The target was an ArsR family transcriptional regulator from the TACK group.

Target sequence: MNEEILTNISVIFNALGNPTRLKILKIVSESSRPLHIKAISRMLKMRYTAVYRHVSILKNAGLVTIYEVGRSRVVSIAKPELINELLNFATKLT

Starting binder sequence: HNNYSEDMSPELLAETLRYMIEDLAERVRQGLASEEDLEDLIELRRMYREQGEPYDEFDRRVEEII

In silico complex, binder last:
Amino acid sequence: MNEEILTNISVIFNALGNPTRLKILKIVSESSRPLHIKAISRMLKMRYTAVYRHVSILKNAGLVTIYEVGRSRVVSIAKPELINELLNFATKLT
Amino acid sequence: HNNYSEDMSPELLAETLRYMIEDLAERVRQGLASEEDLEDLIELRRMYREQGEPYDEFDRRVEEII
Repeated sequence: MNEEILTNISVIFNALGNPTRLKILKIVSESSRPLHIKAISRMLKMRYTAVYRHVSILKNAGLVTIYEVGRSRVVSIAKPELINELLNFATKLT
Repeated sequence: HNNYSEDMSPELLAETLRYMIEDLAERVRQGLASEEDLEDLIELRRMYREQGEPYDEFDRRVEEII
């Protein structure tokens, strides 16, 4: 495993290493459609800017996609089968 | 590549727009909508109409709010 792959894996686990980001990822993964960030903000009782920052970290790790719809931003899970498997395995470690 | 410019399918876009409009419309009905929410509602409704979806009761209810 080369150094570049280790760096990429590190970015993924860093993105997952936060309870809020795991909650966002779970909410998005359970939705049948892209969710607007304002809805996530209301669900978590967090400010828009804080949610957007967390979503950006997830996006940079390749875990979610952000779409722009007018002035709104909506979020969908990038690789639903793989990410759900990863979360399921992590849950079994608890 | 530019992840912010990725396109939804027309069907997913229309569904997403309808959901967002319904959410904002409910906030308006409850008196919880900000000025920004109203601006977003107007913009999203225009985008939804541009998708070519049939004009129906959903559209009439939204127009009563705007």

Every structure and every effect on binding described here was computed, not measured in an experiment.

Following Glu43→Ile and Met47→Lys, both in helix 2, the first candidate was predicted to bind about as tightly as the starting binder, which served as the template. Glu43 had formed a salt bridge with target Arg71 and a hydrogen bond to its backbone, whereas isoleucine simply rested against that residue. Lys47 loosened methionine's contact with target Val69 and Gly70. A new backbone hydrogen bond between binder Glu36 and target Arg71 may have offset these losses. Neither swap was kept.

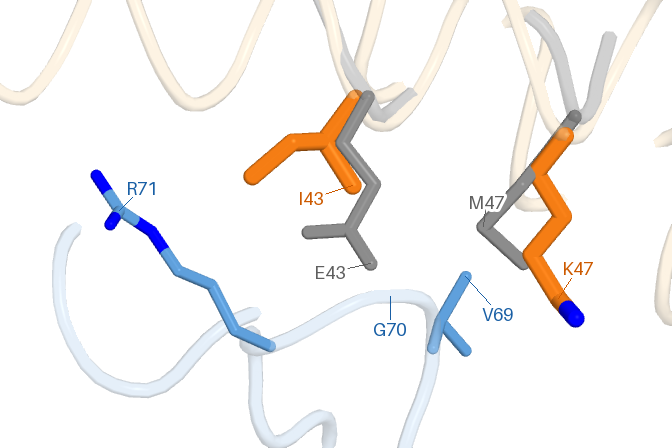
Glu43→Ile and Met47→Lys beside target Val69, Gly70 and Arg71, with old side chains in gray, new ones in orange and target residues in blue. Throughout, dashed lines are the polar contacts of just the one model drawn; some don't hold up in repeat predictions, and the text doesn't count them.

Binding-wise, the candidate with Leu13→Lys and Arg27→His in helix 1 was predicted to be impaired. Leu13 had lain against target Val69, but lysine found no lasting partner. Histidine stayed against target Arg42 while removing a positive charge from its vicinity, so the lost hydrophobic contact seemed the likelier cause. The template stood.

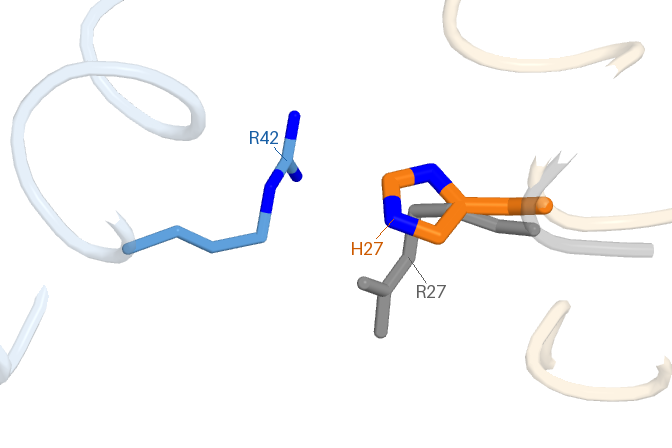
Arg27→His next to target Arg42.

Glu6→Ser and Leu17→Ile gave a binder likely on par with the template. In the binder's N-terminal loop, serine gave up the contact that Glu6 had made with target Tyr67. In helix 1, isoleucine only grazed target Val69, against which leucine had rested. Neither contact appeared essential in this setting, and the swaps were dropped.

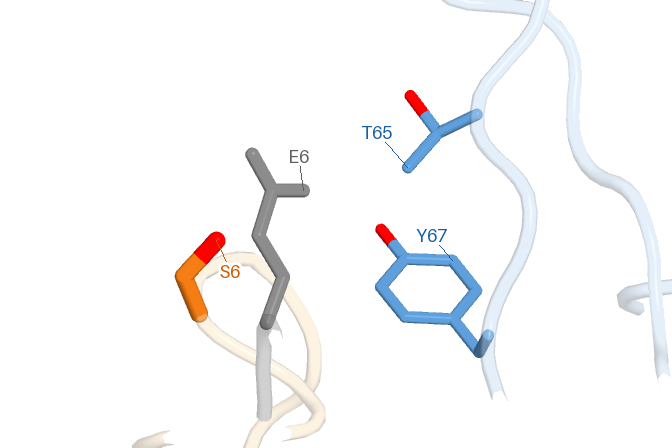
Glu6→Ser near target Thr65 and Tyr67.

The candidate with Asn3→Gln and Leu44→Lys, set against the template, was modelled as a roughly equivalent binder. Loop position 3 exchanged a faint contact with target Lys59 for another with Glu68. In helix 2, Leu44 had scarcely reached target Val69, whereas lysine hydrogen-bonded to that residue's backbone and to target Ser72. Losses elsewhere, including the salt bridge from binder Asp40 to target Lys38, may have cancelled the benefit. The template was unchanged.

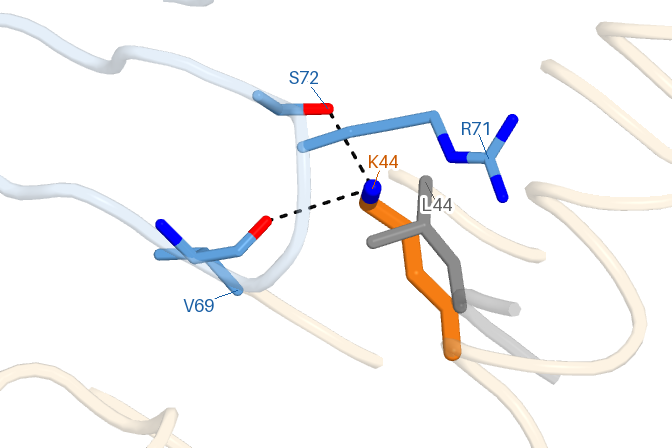
Leu44→Lys with target Val69, Arg71 and Ser72.

Glu6→Arg with Met20→Leu amounted to a large upgrade in predicted binding. Leu20, in helix 1, preserved methionine's contacts with target His36, Val69 and Val74 and also reached Ser72, suggesting that a branched, less flexible hydrophobic side chain suited this patch. Arg6 let go of target Tyr67, but the loop around it engaged: binder Asn3 and Ser5 formed backbone-to-backbone hydrogen bonds with target Gly70 and Glu68, respectively, and binder Asp7 met Tyr67. These gains apparently outweighed the lost salt bridge between binder Glu43 and target Arg71. Neither swap could be credited alone, and both entered the template.

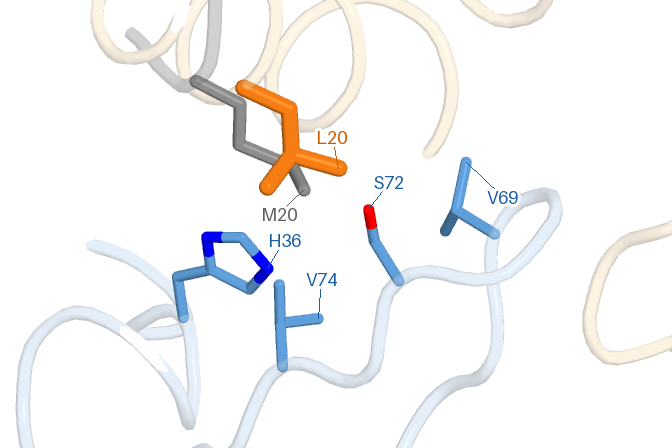
Met20→Leu among target His36, Val69, Ser72 and Val74.

Following Leu12→Val and Glu15→Leu in helix 1, the binder was expected to hold the target far less tightly. Leu12 had spanned target Pro34 and Tyr67, rings that the shorter valine presumably could not reach. Leu15 lost glutamate's slight contact with target Arg33. Hydrogen bonds from binder Ser5 and Tyr19 to the target backbone also disappeared, so the disturbance extended beyond the swapped positions. The candidate was set aside.

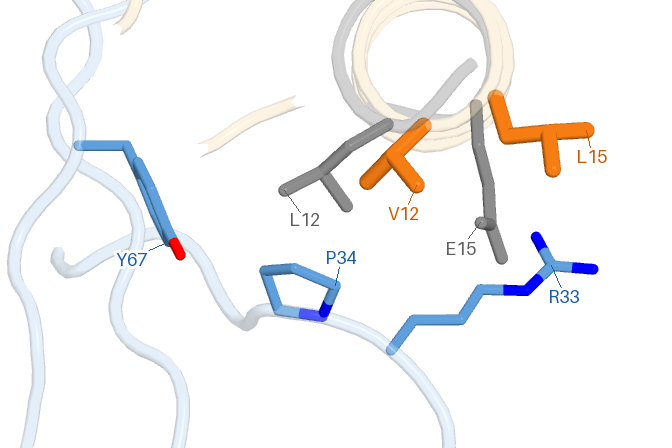
Leu12→Val and Glu15→Leu facing target Arg33, Pro34 and Tyr67.

In terms of computed binding, the candidate with Leu20→Met and Leu44→Tyr was impaired. Tyr44 kept leucine's contact with target Val69 and added hydrogen bonds to Ser72 and to the backbones of both residues. Restoring Met20, however, gave up that position's contacts with target Ser72 and Val74, and binder Tyr19 lost its hydrogen bond to the backbone of target His36. A poorer fit around position 20 may have outweighed whatever tyrosine offered. The template retained both leucines.

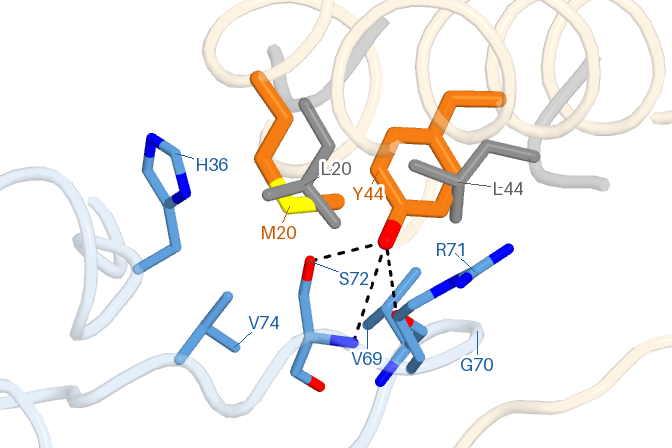
Leu20→Met and Leu44→Tyr with target His36, Val69, Gly70, Arg71, Ser72 and Val74.

Tyr4→His and Tyr19→Ile made what was likely a poorer binder than the template. From helix 1, Tyr19 had lain along target Arg33, Leu35 and His36 and hydrogen-bonded to the His36 backbone. Isoleucine, which has no hydroxyl, retained only the Arg33 contact. Loop position 4 stayed marginal, but its neighbors Asn3 and Ser5 lost hydrogen bonds to the target backbone. Either disruption could have contributed, and neither swap was adopted.

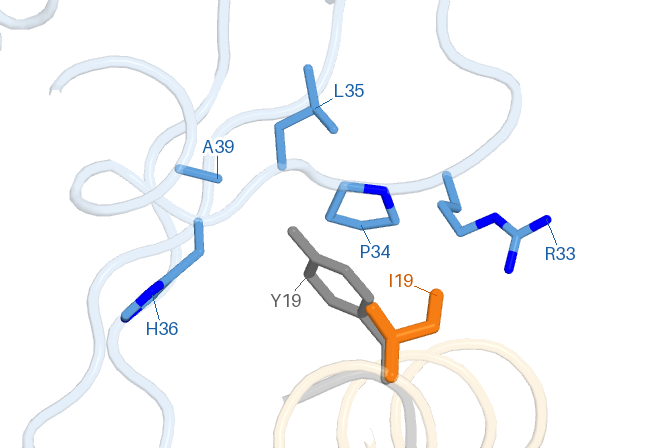
Tyr19→Ile alongside target Arg33, Pro34, Leu35, His36 and Ala39.

Set against the template, the candidate with Tyr19→Ser and Leu44→Tyr was predicted to be a stronger binder. Ser19 stayed against target Arg33 and hydrogen-bonded to the backbone of Pro34 in place of His36. Where Leu44 had met only target Val69, tyrosine lay across Val69, Gly70 and Ser72, with hydrogen bonds to Ser72 and to the backbones of Val69, Arg71 and Ser72. Binder Glu22 also gained a salt bridge with target Arg33, and binder Asp23 a hydrogen bond to target His36. Since Tyr44 had fared worse alongside Met20, its partner swap apparently mattered. This candidate became the template.

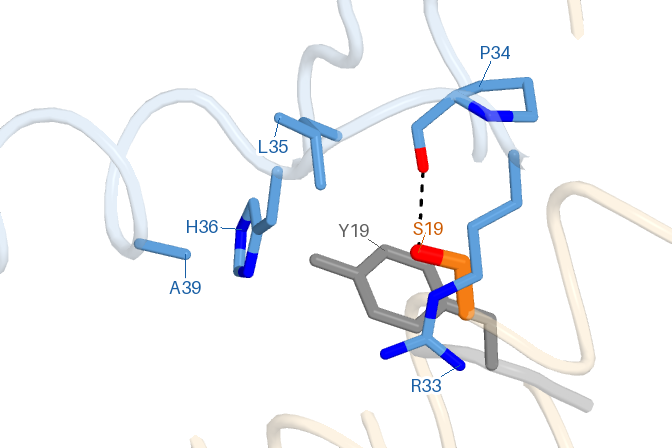
Tyr19→Ser alongside target Arg33, Pro34, Leu35, His36 and Ala39.

Leu17→Gln with Asp40→Ala represented a large downgrade in modelled binding. Position 17 only brushed target Val69 before and after. Asp40, in helix 2, had leaned on target Arg71 and formed a salt bridge with it, which the small, uncharged alanine could not do. That loss was a plausible cause, although the binder's loop also shed contacts, including the backbone bond from Asn3 to target Gly70. Both swaps were discarded.

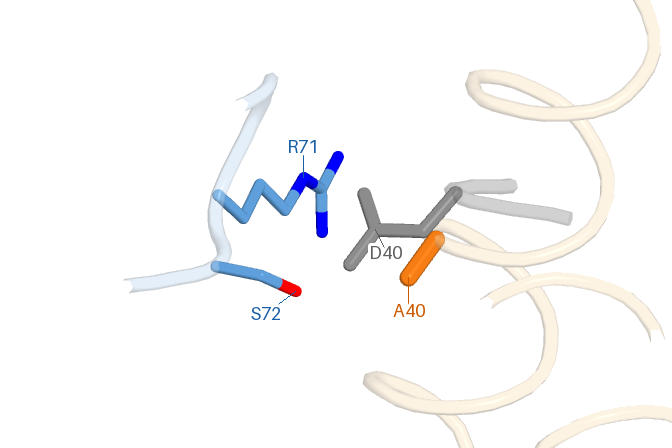
Asp40→Ala near target Arg71 and Ser72.

After Asn2→Pro and Arg27→Gln, the binder was predicted to hold the target more tightly. Loop position 2 had no persistent partner in either form. Gln27 remained against target Arg42 without placing a like charge beside it. Relief of that repulsion was a reasonable explanation, provided that Lys13 had masked a similar benefit from histidine earlier, though proline might also have helped by stiffening the loop. Both swaps joined the template.

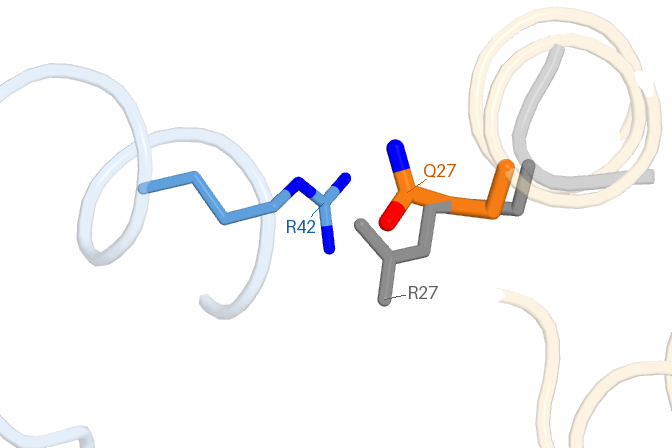
Arg27→Gln next to target Arg42.

Binding-wise, the candidate with Glu36→Asp and Glu39→Lys in helix 2 was computed to be essentially unchanged. Asp36 preserved the salt bridge with target Arg71 and added a backbone hydrogen bond to it. Lys39 lost glutamate's bridge to the same arginine and hardly reached it. The acid at 39 therefore seemed dispensable while neighboring acids remained. The template was left as it was.

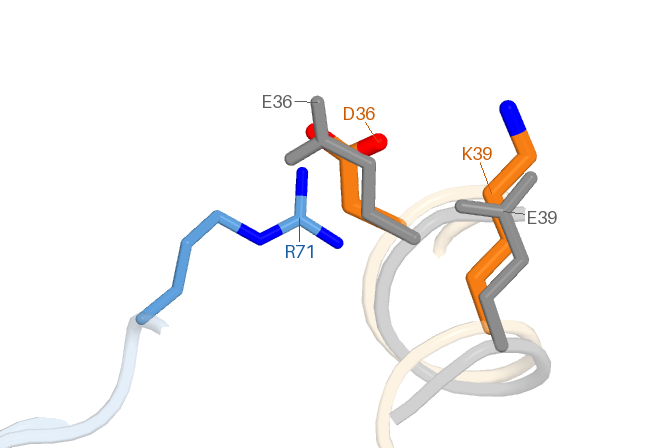
Glu36→Asp and Glu39→Lys around target Arg71.

Thr16→Trp and Asp23→Gln, both in helix 1, yielded what was likely a far poorer binder than the template. Thr16 had sat against target Val74, while Asp23 had hydrogen-bonded to target His36 and formed a salt bridge with Arg42. The candidate could not be placed reliably on the target, so its new contacts were unknown. Crowding by tryptophan and loss of the charge pair were both possible causes. Neither swap went forward.

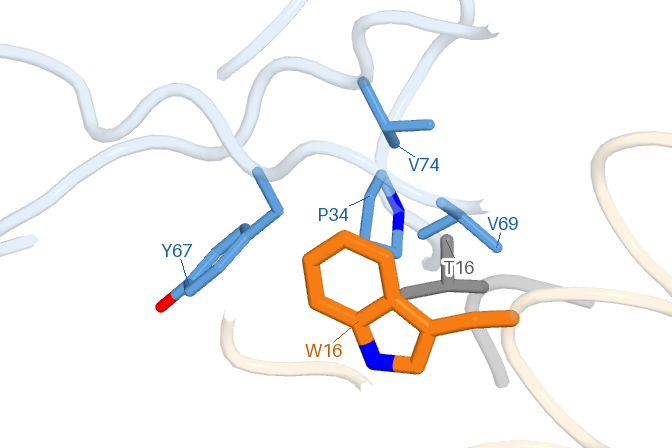
Thr16→Trp with target Pro34, Tyr67, Val69 and Val74.

The candidate with Glu15→Tyr and Gln27→Glu, compared with the template, was modelled as a much weaker binder. Glu15 had by now formed a salt bridge with target Arg33, which tyrosine traded for contact with Pro34 and a hydrogen bond to the Ser32 backbone. Glu27 gained a salt bridge with target Arg42, but binder Asp23 lost its hydrogen bond to target His36. The new interactions apparently did not make up for the old, and the template stood.

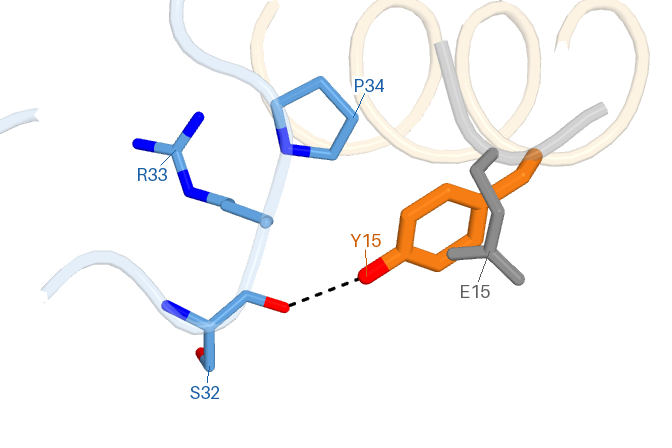
Glu15→Tyr beside target Ser32, Arg33 and Pro34.

Glu15→Asp with Asp40→Pro counted as a downgrade in predicted binding. Asp15 kept the negative charge but lost the salt bridge with target Arg33, probably for lack of reach. Pro40 abandoned target Arg71 and, having no backbone amide hydrogen, may also have distorted helix 2. The two effects could not be separated, and the candidate was dropped.

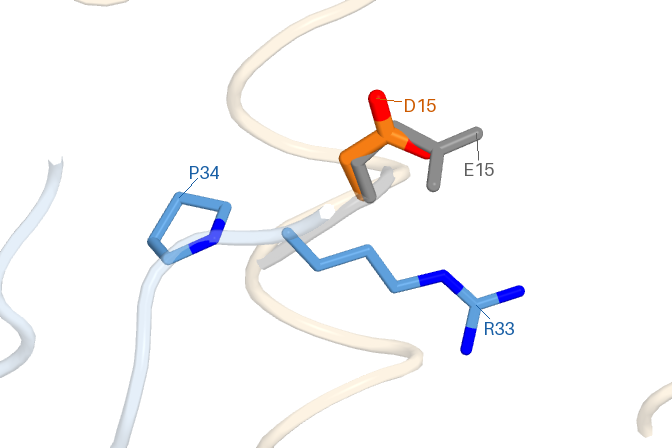
Glu15→Asp beside target Arg33 and Pro34.

Following Glu39→Met and Tyr44→Lys, the binder was expected to bind far less tightly. No dependable arrangement of the complex emerged, leaving only the old contacts as evidence. The swaps removed an acid paired with target Arg71 and the aromatic side chain that had fitted against target Val69 through Ser72. Because losing the acid at 39 had been tolerated before, suspicion fell mainly on the loss of Tyr44. The template kept both residues.

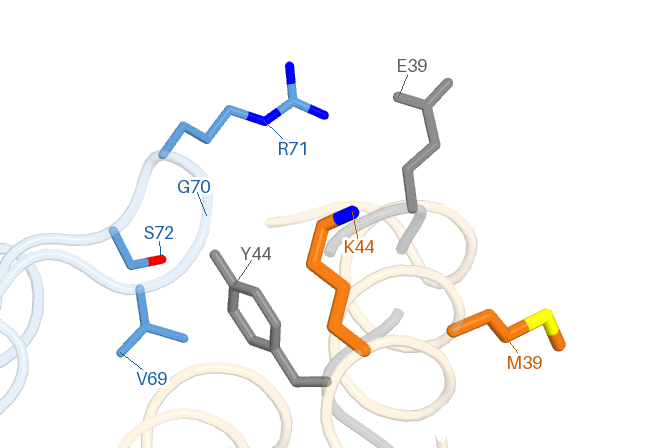
Tyr44→Lys and Glu39→Met laid onto the template's pose, with target Val69, Gly70, Arg71 and Ser72.

In predicted binding, the candidate with Asp7→Glu and Glu22→Asp was about unchanged. In the loop, the longer Glu7 settled against target Tyr67, which aspartate had only skimmed in this template. In helix 1, Asp22 maintained the salt bridge with target Arg33. Both swaps conserved charge, and the gain may have been balanced by losses such as binder Leu12's contact with target Pro34. Neither was retained.

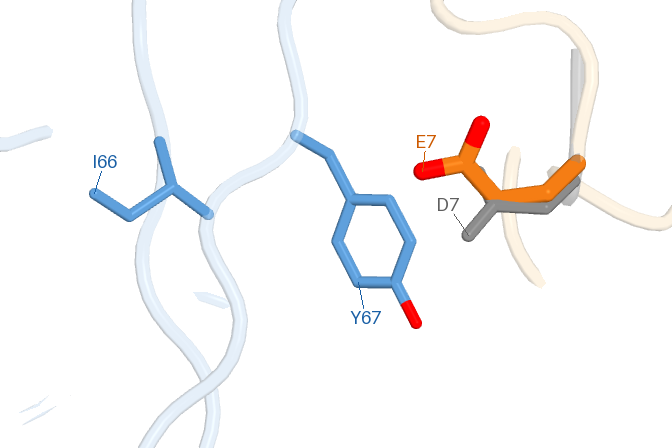
Asp7→Glu near target Ile66 and Tyr67.

Thr16→Ala and Asp37→Glu produced what was likely a better binder than the template. Ala16 touched target Pro34, whereas threonine had touched Val74, and binder Leu13 and Leu17 both closed onto target Val69. A smaller side chain may have let helix 1 sit more snugly, consistent with the poor showing of the tryptophan candidate. Glu37, in helix 2, kept the salt bridge with target Lys38, and its extra length could also have contributed. Both swaps were carried forward.

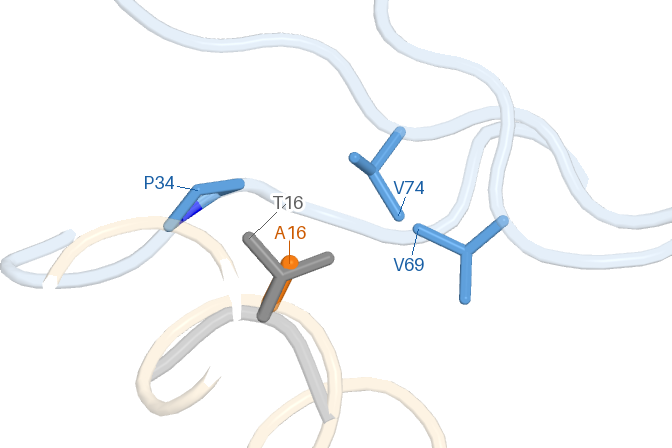
Thr16→Ala with target Pro34, Val69 and Val74.

That candidate was the best overall, with a confidently modelled interface and far better predicted binding than the starting design. It carried Asn2→Pro, Glu6→Arg, Thr16→Ala, Tyr19→Ser, Met20→Leu, Arg27→Gln, Asp37→Glu and Leu44→Tyr.

Final binder sequence: HPNYSRDMSPELLAEALRSLIEDLAEQVRQGLASEEELEDLIEYRRMYREQGEPYDEFDRRVEEII

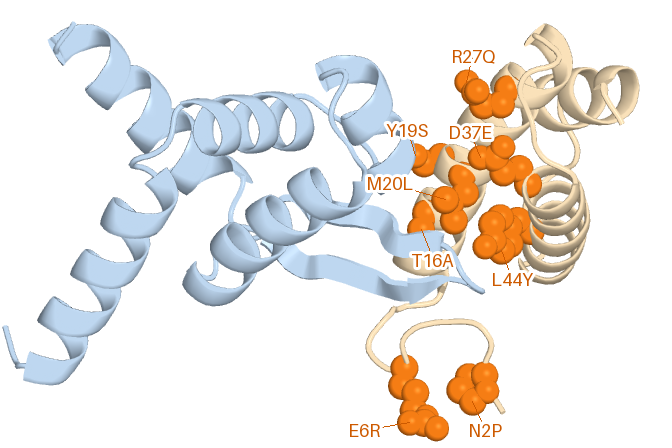
The whole final complex, with the target in pale blue, the binder in pale orange and side chains that differ from the start as orange spheres.

Because the swaps came in pairs, the preferences of single positions remained inferences. The predictions favored a hydrophobic face on binder helix 1: leucine at 12 for target Pro34 and Tyr67, leucine at 13 for Val69, and leucine at 20 for His36, Val69, Ser72 and Val74. Between them, they favored a small residue at binder position 16 and a hydroxyl-bearing one at 19. The target's stretch from Glu68 to Ser72 was best engaged through its backbone, by binder Tyr44 and by the main chain of binder residues 3 and 5.

Around this center, the predictions favored binder acids facing the target's basic residues: Glu15 for Arg33, Asp23 for Arg42, Glu37 for Lys38, and Asp40 with an acid at 36 for Arg71. Binder position 27 fared best as neutral glutamine, while 39, 43 and 47 tolerated change. The binder swaps to avoid, on these predictions, were those that shortened Leu12, put a charge at 13 or bulk at 16, restored methionine at 20, broke the salt bridges at 15, 23 or 40, or took the tyrosine from 44.